Student: The target is elongation factor 1-beta from a Thermoprotei archaeon: MSGGRVLVVVKVYPESPEVSIEDLIERIKSVLPQNISLEKSEIEEIGFGIKILRAYIVMPEEYEGGTSDIENKLLSTEGVSQIEIEYVTRLPS

The starting binder is a nanobody: QVQLQESGGGLVQAGDSLRLSCAASGRLPSDKLVGWFRQAPGKEREFVAASYKPNLYADSVKGRFTISRNNAKNTVYLQMNSLKPEDTAVYYCVAQDRVYDDDIGGYIKTYYWGQGTQVTVSS

This is the structural model for those sequences.
């Protein structure tokens, strides 16, 4: 069935505390393909004035390249230092 | 409850390297944020580096400074390479802890600071 969807929850670590999380959100939206969406964004304040982004990304289950493609796109985004996939789950359809 | 003591500061010339150490009197929890701040004369205290996952750096020091920790020795290090006169400051070690707050019935983030070590970089 071509209607299956997957939720990928990713922690996105900025290159430095000077990087605006709002700018990161916009940059991430711009590198994601049309069939992949950033559905939700949470900001986690870890201390020392440092914020990290928790991104809720929804993609088709049969997306070519899978989560590896999304990881590469996120890692190549300006201002991103590292990403960490927290979990991946299949959404009800 | 954790006491932090910095060492390794001194007077050096531009381009030199220096390694700061921060020894803790108690156990540094591996899941707690530990890092370095600095304060130059007449300026506000600013973030330098944090040991977290991944390690995080201020733009001004990225590529020149490296933070590391030795959990067996309860020690955090700041390796400072290619030092510049603008790196002149008092450097403070800081550790985050979680302390139970009776008023809210939960844990809050609190911070322990060292007394600082002077780094002076001459041109």
């Amino acid at each position: 069935m071509s209607g299956g969807r997957v939720l990928v929850v990713v922690k996105v670590y900025p290159e430095s505390p000077e990087v605006s999380i709002e700018d990161l959100i916009e940059r991430i939206k711009s590198v994601l393909p049309q069939n992949i969406s950033l559905e939700k964004s949470e900001i986690e304040e870890i201390g020392f004035g440092i914020k990290i982004l928790r991104a809720y990304i929804v993609m088709p289950e049969e997306y070519e390249g899978g989560t590896s493609d999304i990881e590469n796109k996120l890692l190549s985004t300006e201002g991103v230092s590292q990403i960490e996939i927290e979990y991946v789950t299949r959404l009800p359809s | 409850q954790v006491q932090l003591q910095e060492s390794g500061g001194g007077l050096v010339q531009a381009g030199d390297s220096l390694r700061l150490s921060c020894a803790a009197s108690g156990r540094l929890p591996s899941d707690k944020l530990v890092g370095w701040f600095r304060q130059a004369p007449g300026k506000e205290r600013e973030f330098v580096a944090a040991s977290y996952k991944p390690n995080l750096y201020a733009d001004s020091v990225k590529g020149r400074f490296t933070i590391s920790r030795n959990n067996a020795k309860n020690t955090v290090y700041l390796q400072m390479n290619s030092l510049k006169p603008e790196d002149t400051a008092v450097y403070y070690c800081v550790a985050q802890d979680r302390v139970y707050d009776d008023d809210i019935g939960g844990y809050i983030k609190t911070y322990y600071w060292g007394q600082g070590t002077q780094v002076t970089v001459s041109s």

Where do they meet?

Tutor: The target offers strand residues Y13, P14, I46, G47, I50, S81, Q82 and E84, plus loop residues E15 through E18 and F48. Binder residues L33, F37, F47, A50, V94 and Y111 surround target F48. Numbering is sequential along each chain, with no antibody scheme. The structures, and the binding verdicts drawn from them, are computed rather than measured.

Student: Binder L33 in CDR1 rests against target G47 and F48, and Y111 in CDR3 against F48. Would L to A at position 33, with Y to M at position 111, tighten or loosen the grip?

Tutor: Loosen it greatly, by prediction. No reliable bound arrangement emerges. Trimming two neighbours of target F48 may leave its ring poorly covered, though their separate effects are unknown.

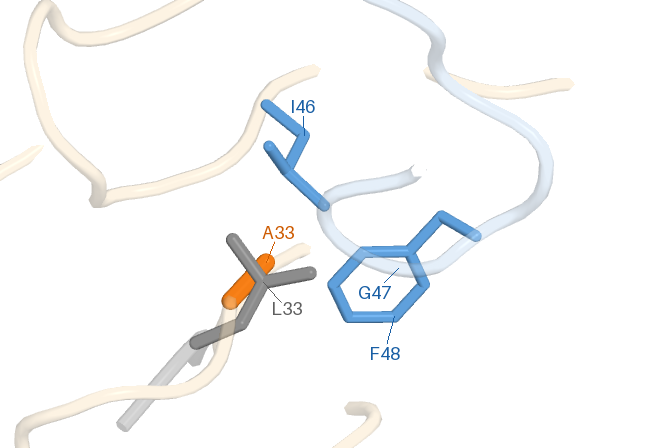
L to A at position 33 beside target I46, G47 and F48, with the old side chain gray, the new orange and target residues blue. Each close-up shows one of several predicted models, with close polar atoms joined by dashes; the description keeps to bonds found in a majority of the models.

Student: Binder V34 grazes target F48, while Y52 in CDR2 lies against target Y13 and I46. If I introduce V to I at position 34 and Y to R at position 52, does binding go down?

Tutor: Yes, predicted binding drops sharply, and the binder's placement becomes uncertain. Arginine may suit that surface poorly, or isoleucine may crowd CDR1.

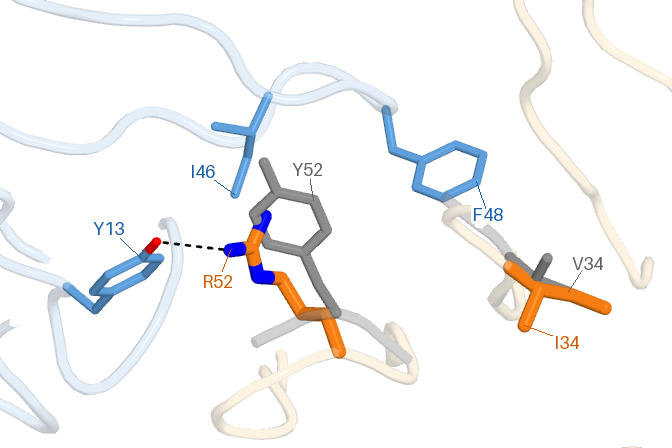
Y to R at position 52 and V to I at position 34, near target Y13, I46 and F48.

Student: In CDR3, V94 contacts target F48 and K109 hydrogen-bonds to the backbone of target E45. How does a design with V to S at position 94 and K to M at position 109 compare with the running best?

Tutor: It probably underperforms. S94 still meets F48 and binder L33 gains target I46, but M109 makes no lasting contact. Either a polar serine beside the ring or the lost bond could be responsible.

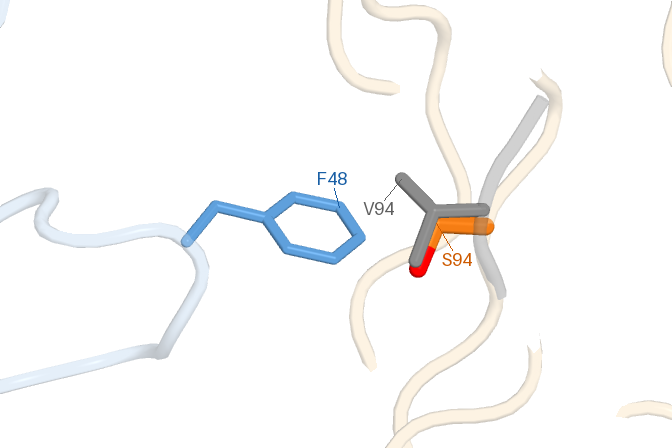
V to S at position 94, beside target F48.

Student: Back to binder L33 and Y111, both against target F48. What is the expected outcome of L to H at position 33 with Y to R at position 111?

Tutor: Likely much impaired, with no dependable complex to inspect. More polar side chains plausibly make poorer surroundings for a hydrophobic ring.

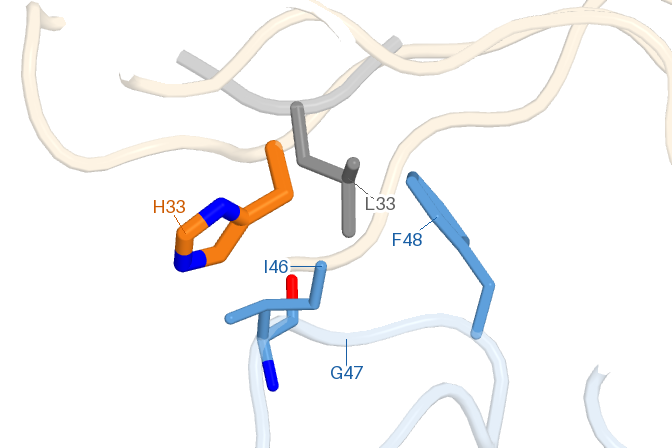
L to H at position 33, near target I46, G47 and F48.

Student: Binder Y57 in CDR2 only brushes target E15, S16 and P17. What's the effect of Y to F at position 57?

Tutor: Neutral, as modelled. F57 brushes those residues and E18, while binder K62 loses its hydrogen bond to the E15 backbone. The hydroxyl seems dispensable. The starting design remains the running best.

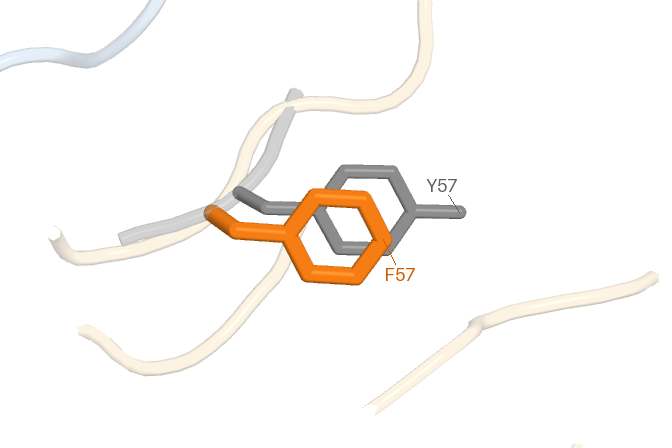
Y to F at position 57, with no target residue near enough to draw.

Student: Binder V34 and G35 hardly reach target F48. How would V to L at position 34 and G to I at position 35 change engagement?

Tutor: They weaken predicted engagement severely, leaving no trustworthy placement. Glycine has no side chain, so a branched replacement may take space that F48 needs.

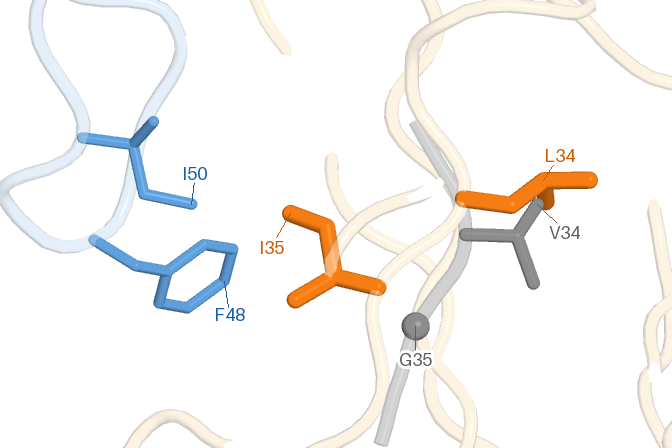
G to I at position 35 and V to L at position 34, near target F48 and I50.

Student: Binder P54 in CDR2 sits against target Y13 and Q82, and Q96 in CDR3 hydrogen-bonds to target I46's backbone. Would P to L at position 54 and Q to E at position 96 tighten or loosen the grip?

Tutor: Loosen it, in the prediction. L54 keeps both neighbours, but E96 has no steady partner. Binder Y52 also loses target Y13, and K109 its backbone bond. Leucine's bulk or the added charge near an acidic target may shift the fit.

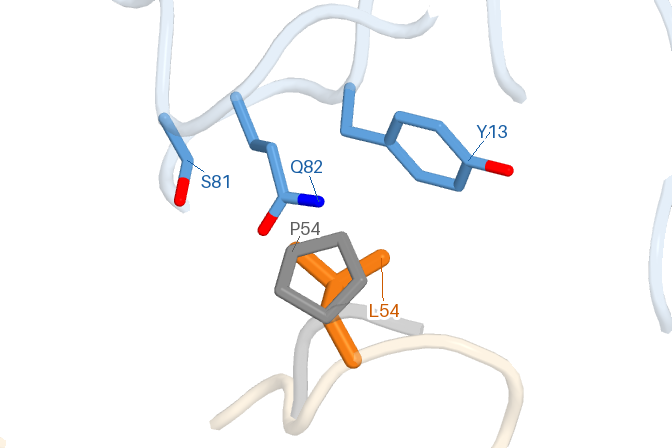
P to L at position 54, beside target Y13, S81 and Q82.

Student: Binder G35 skims target F48, and A50 presses against it. With G to L at position 35 and A to Y at position 50, does binding go down?

Tutor: Yes, it is predicted to fall steeply. No convincing complex forms, perhaps because two large side chains fill the hollow that receives F48.

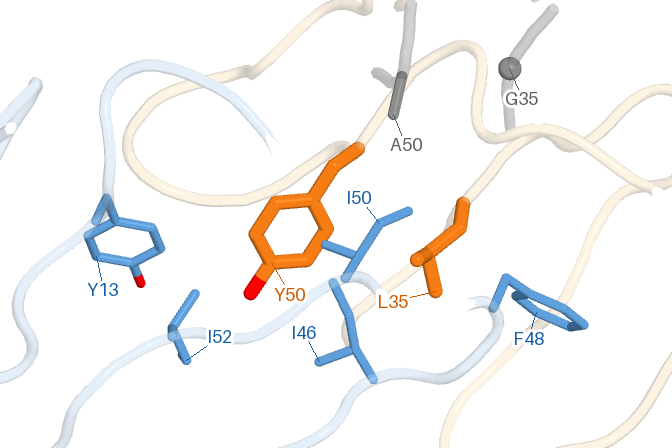
A to Y at position 50 and G to L at position 35, near target Y13, I46, F48 and I50.

Student: Evaluate G to F at position 35 alone, at that same light contact with target F48.

Tutor: It probably underperforms the running best, and its placement is unresolved. This isolates position 35, supporting the idea that bulk there is unwelcome.

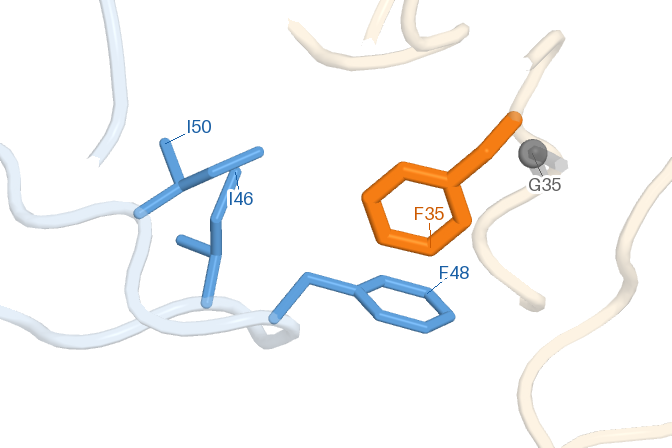
G to F at position 35, near target I46, F48 and I50.

Student: Binder Y52 meets target Y13 and I46, while Y57 skirts the target's E15 loop. What should I expect from Y to I at position 52 and Y to M at position 57?

Tutor: Binding is expected to be impaired. Two aromatic rings go at once, and without a reliable arrangement, contacts cannot explain the loss.

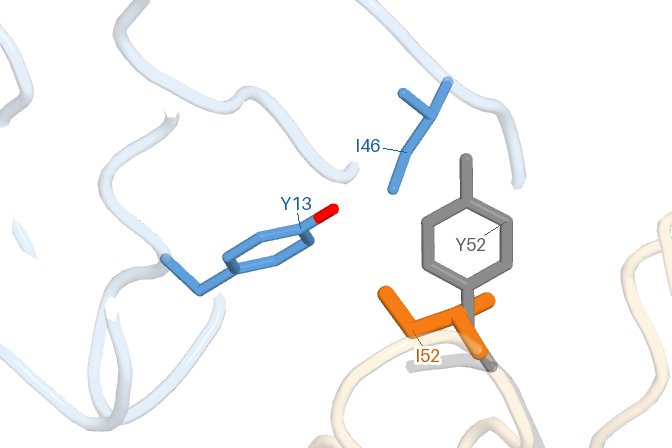
Y to I at position 52, beside target Y13 and I46.

Student: Binder D59 hydrogen-bonds to target S16 and lies against the similarly charged E18. What's the effect of D to E at position 59, with Y to H at position 52 beside target Y13 and I46?

Tutor: Negative, by prediction, with the binding geometry in doubt. The longer acid might disturb the S16 bond while still repelling E18, but histidine could also be responsible.

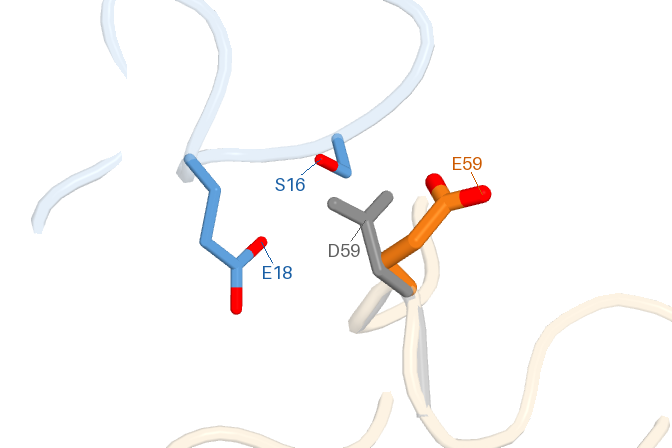
D to E at position 59 near target S16 and E18, with the variant laid onto the earlier design's pose.

Student: Binder G35 borders target F48, and P54 touches target Y13 and Q82. How would G to A at position 35 and P to F at position 54 change engagement?

Tutor: They weaken modelled engagement. F54 keeps proline's partners. A35 now presses on F48, but binder F47 and A50 lose that ring, and K62 loses its backbone bond. Even a methyl group may displace F48, although the bulk at 54 could contribute.

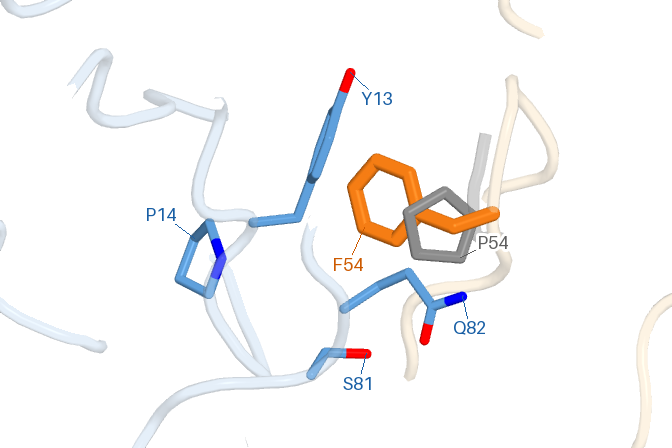
P to F at position 54, near target Y13, P14, S81 and Q82.

Student: In CDR2, K53 forms a salt bridge with target E84, and L56 leans on target I50. Would K to R at position 53 and L to G at position 56 tighten or loosen the grip?

Tutor: Loosen it greatly, the prediction says, with no settled placement. Arginine retains the charge, so I suspect glycine, which removes hydrophobic contact and adds flexibility. The pair leaves that unproven.

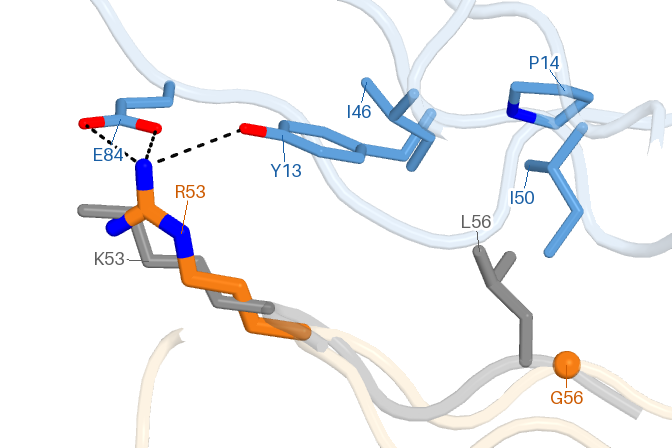
K to R at position 53 and L to G at position 56, near target Y13, I50 and E84.

Student: Binder G35 touches target F48 lightly and A50 more fully. If I introduce G to V at position 35 and A to G at position 50, does binding go down?

Tutor: Yes, computed binding drops heavily, and no credible complex appears. Room made at 50 apparently cannot offset bulk at 35, and removing alanine may cost a useful contact.

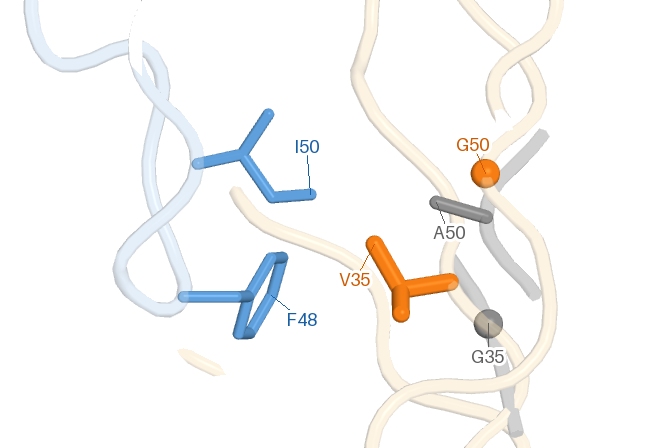
G to V at position 35 and A to G at position 50, near target F48 and I50.

Student: Evaluate P to A at position 54, where proline meets target Y13 and Q82.

Tutor: It probably outperforms the running best and takes its place. A54 keeps both contacts and binder L56 gains target P14, although K62 loses its backbone bond. A small residue without proline's ring may let CDR2 settle more comfortably.

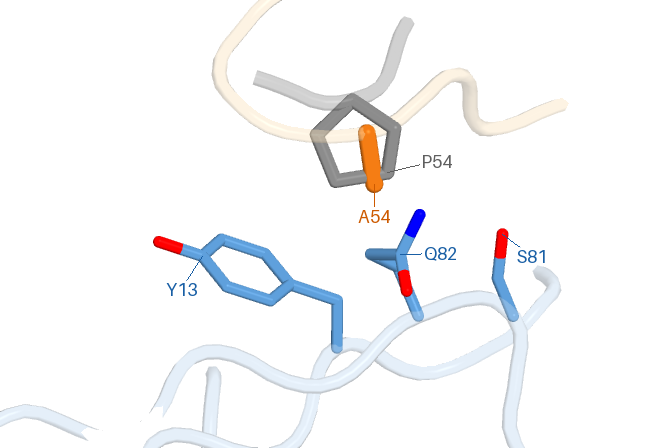
P to A at position 54, beside target Y13, S81 and Q82.

Student: With A54 carried forward, binder Y52 still meets target Y13 and I46, and Y57 shares a backbone-to-backbone hydrogen bond with target E15. What is the expected outcome of Y to E at position 52 and Y to F at position 57?

Tutor: Likely comparable to the running best, so neither is kept. E52 hydrogen-bonds to Y13, F57 retains the backbone bond, and binder L33 gains I46. These new contacts may compensate for the missing ring at 52.

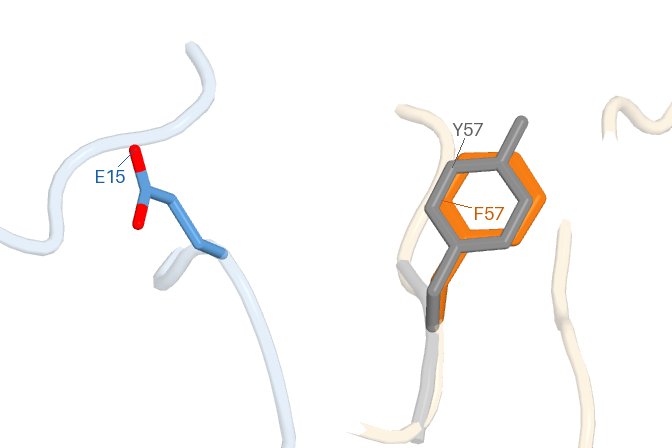
Y to F at position 57, beside target E15.

Student: Binder L56 contacts target P14 and I50, and K109 bonds to target E45's backbone. What's the effect of L to I at position 56 with K to H at position 109?

Tutor: Positive, as predicted, and both join the running best. I56 contacts target S16, P17 and I50, and binder Y57 gains a backbone hydrogen bond to S16. H109 has no stable contact. Isoleucine's branching may fit this target loop better, though neither substitution is isolated.

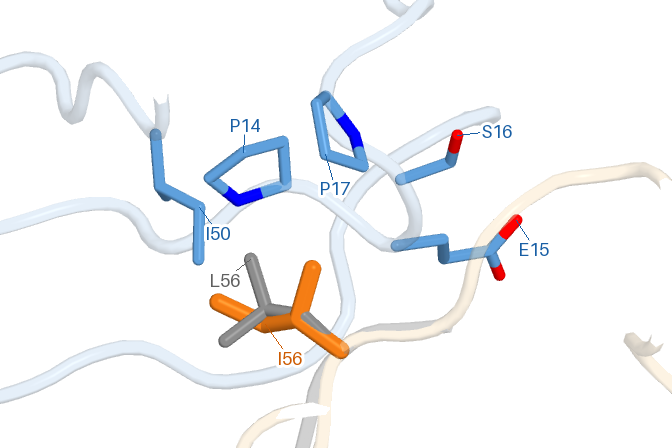
L to I at position 56, near target P14, S16, P17 and I50.

Student: Binder N55 hydrogen-bonds through its backbone to target S81, and Y111 lies against target F48. How would N to L at position 55 and Y to N at position 111 change engagement?

Tutor: They strengthen predicted engagement, and both are kept. L55 preserves the backbone bond, while N111 only grazes F48. Binder Q96 gives up its bond to target I46 and now rests against F48, perhaps standing in for tyrosine. The contacts don't reveal which substitution helps.

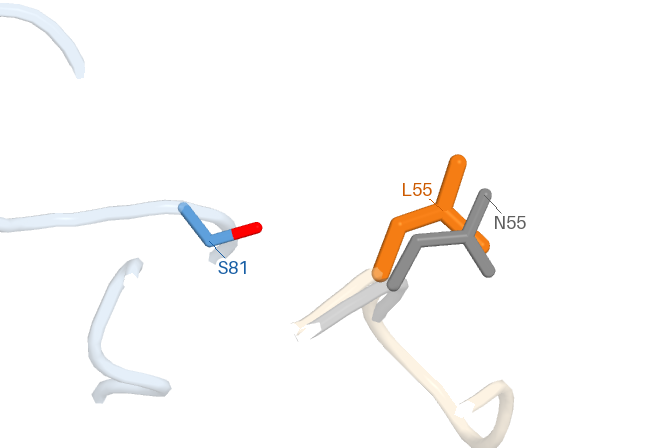
N to L at position 55, beside target S81.

Student: Which design is best overall?

Tutor: That one, with A54, L55, I56, H109 and N111. It has a confidently modelled interface and is predicted to bind far better than the start. Its sequence is: QVQLQESGGGLVQAGDSLRLSCAASGRLPSDKLVGWFRQAPGKEREFVAASYKALIYADSVKGRFTISRNNAKNTVYLQMNSLKPEDTAVYYCVAQDRVYDDDIGGYIHTNYWGQGTQVTVSS

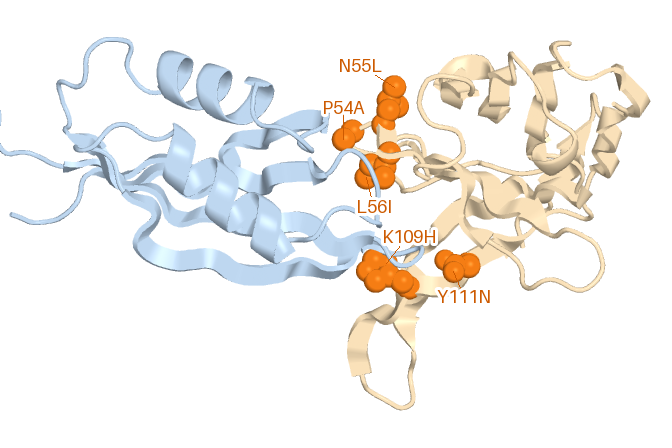
The final complex, with the target pale blue, the binder pale orange and side chains that differ from the start as orange spheres.

Student: What does this target want from a binder?

Tutor: The predictions favor a roomy, largely hydrophobic pocket for target F48, lined by binder L33, F37, F47, A50 and V94, with Q96 alongside. They favor glycine at 35, since every design enlarging it fares worse. Tyrosine at 111 and lysine at 109 appear replaceable.

In CDR2, they favor small alanine at 54 against target Y13 and Q82, and a branched hydrophobic residue at 56 against target I50. Position 52 accepts tyrosine, or apparently glutamate bonded to Y13. The best design also keeps backbone hydrogen bonds at 55 and 57, the bond from D59 to target S16, and salt bridges from K53 and K62 to target E84 and E15, respectively.

They argue against filling the F48 pocket, stripping its hydrophobic lining, adding bulk at 54 or removing the side chain at 56, though most of that evidence comes from paired substitutions.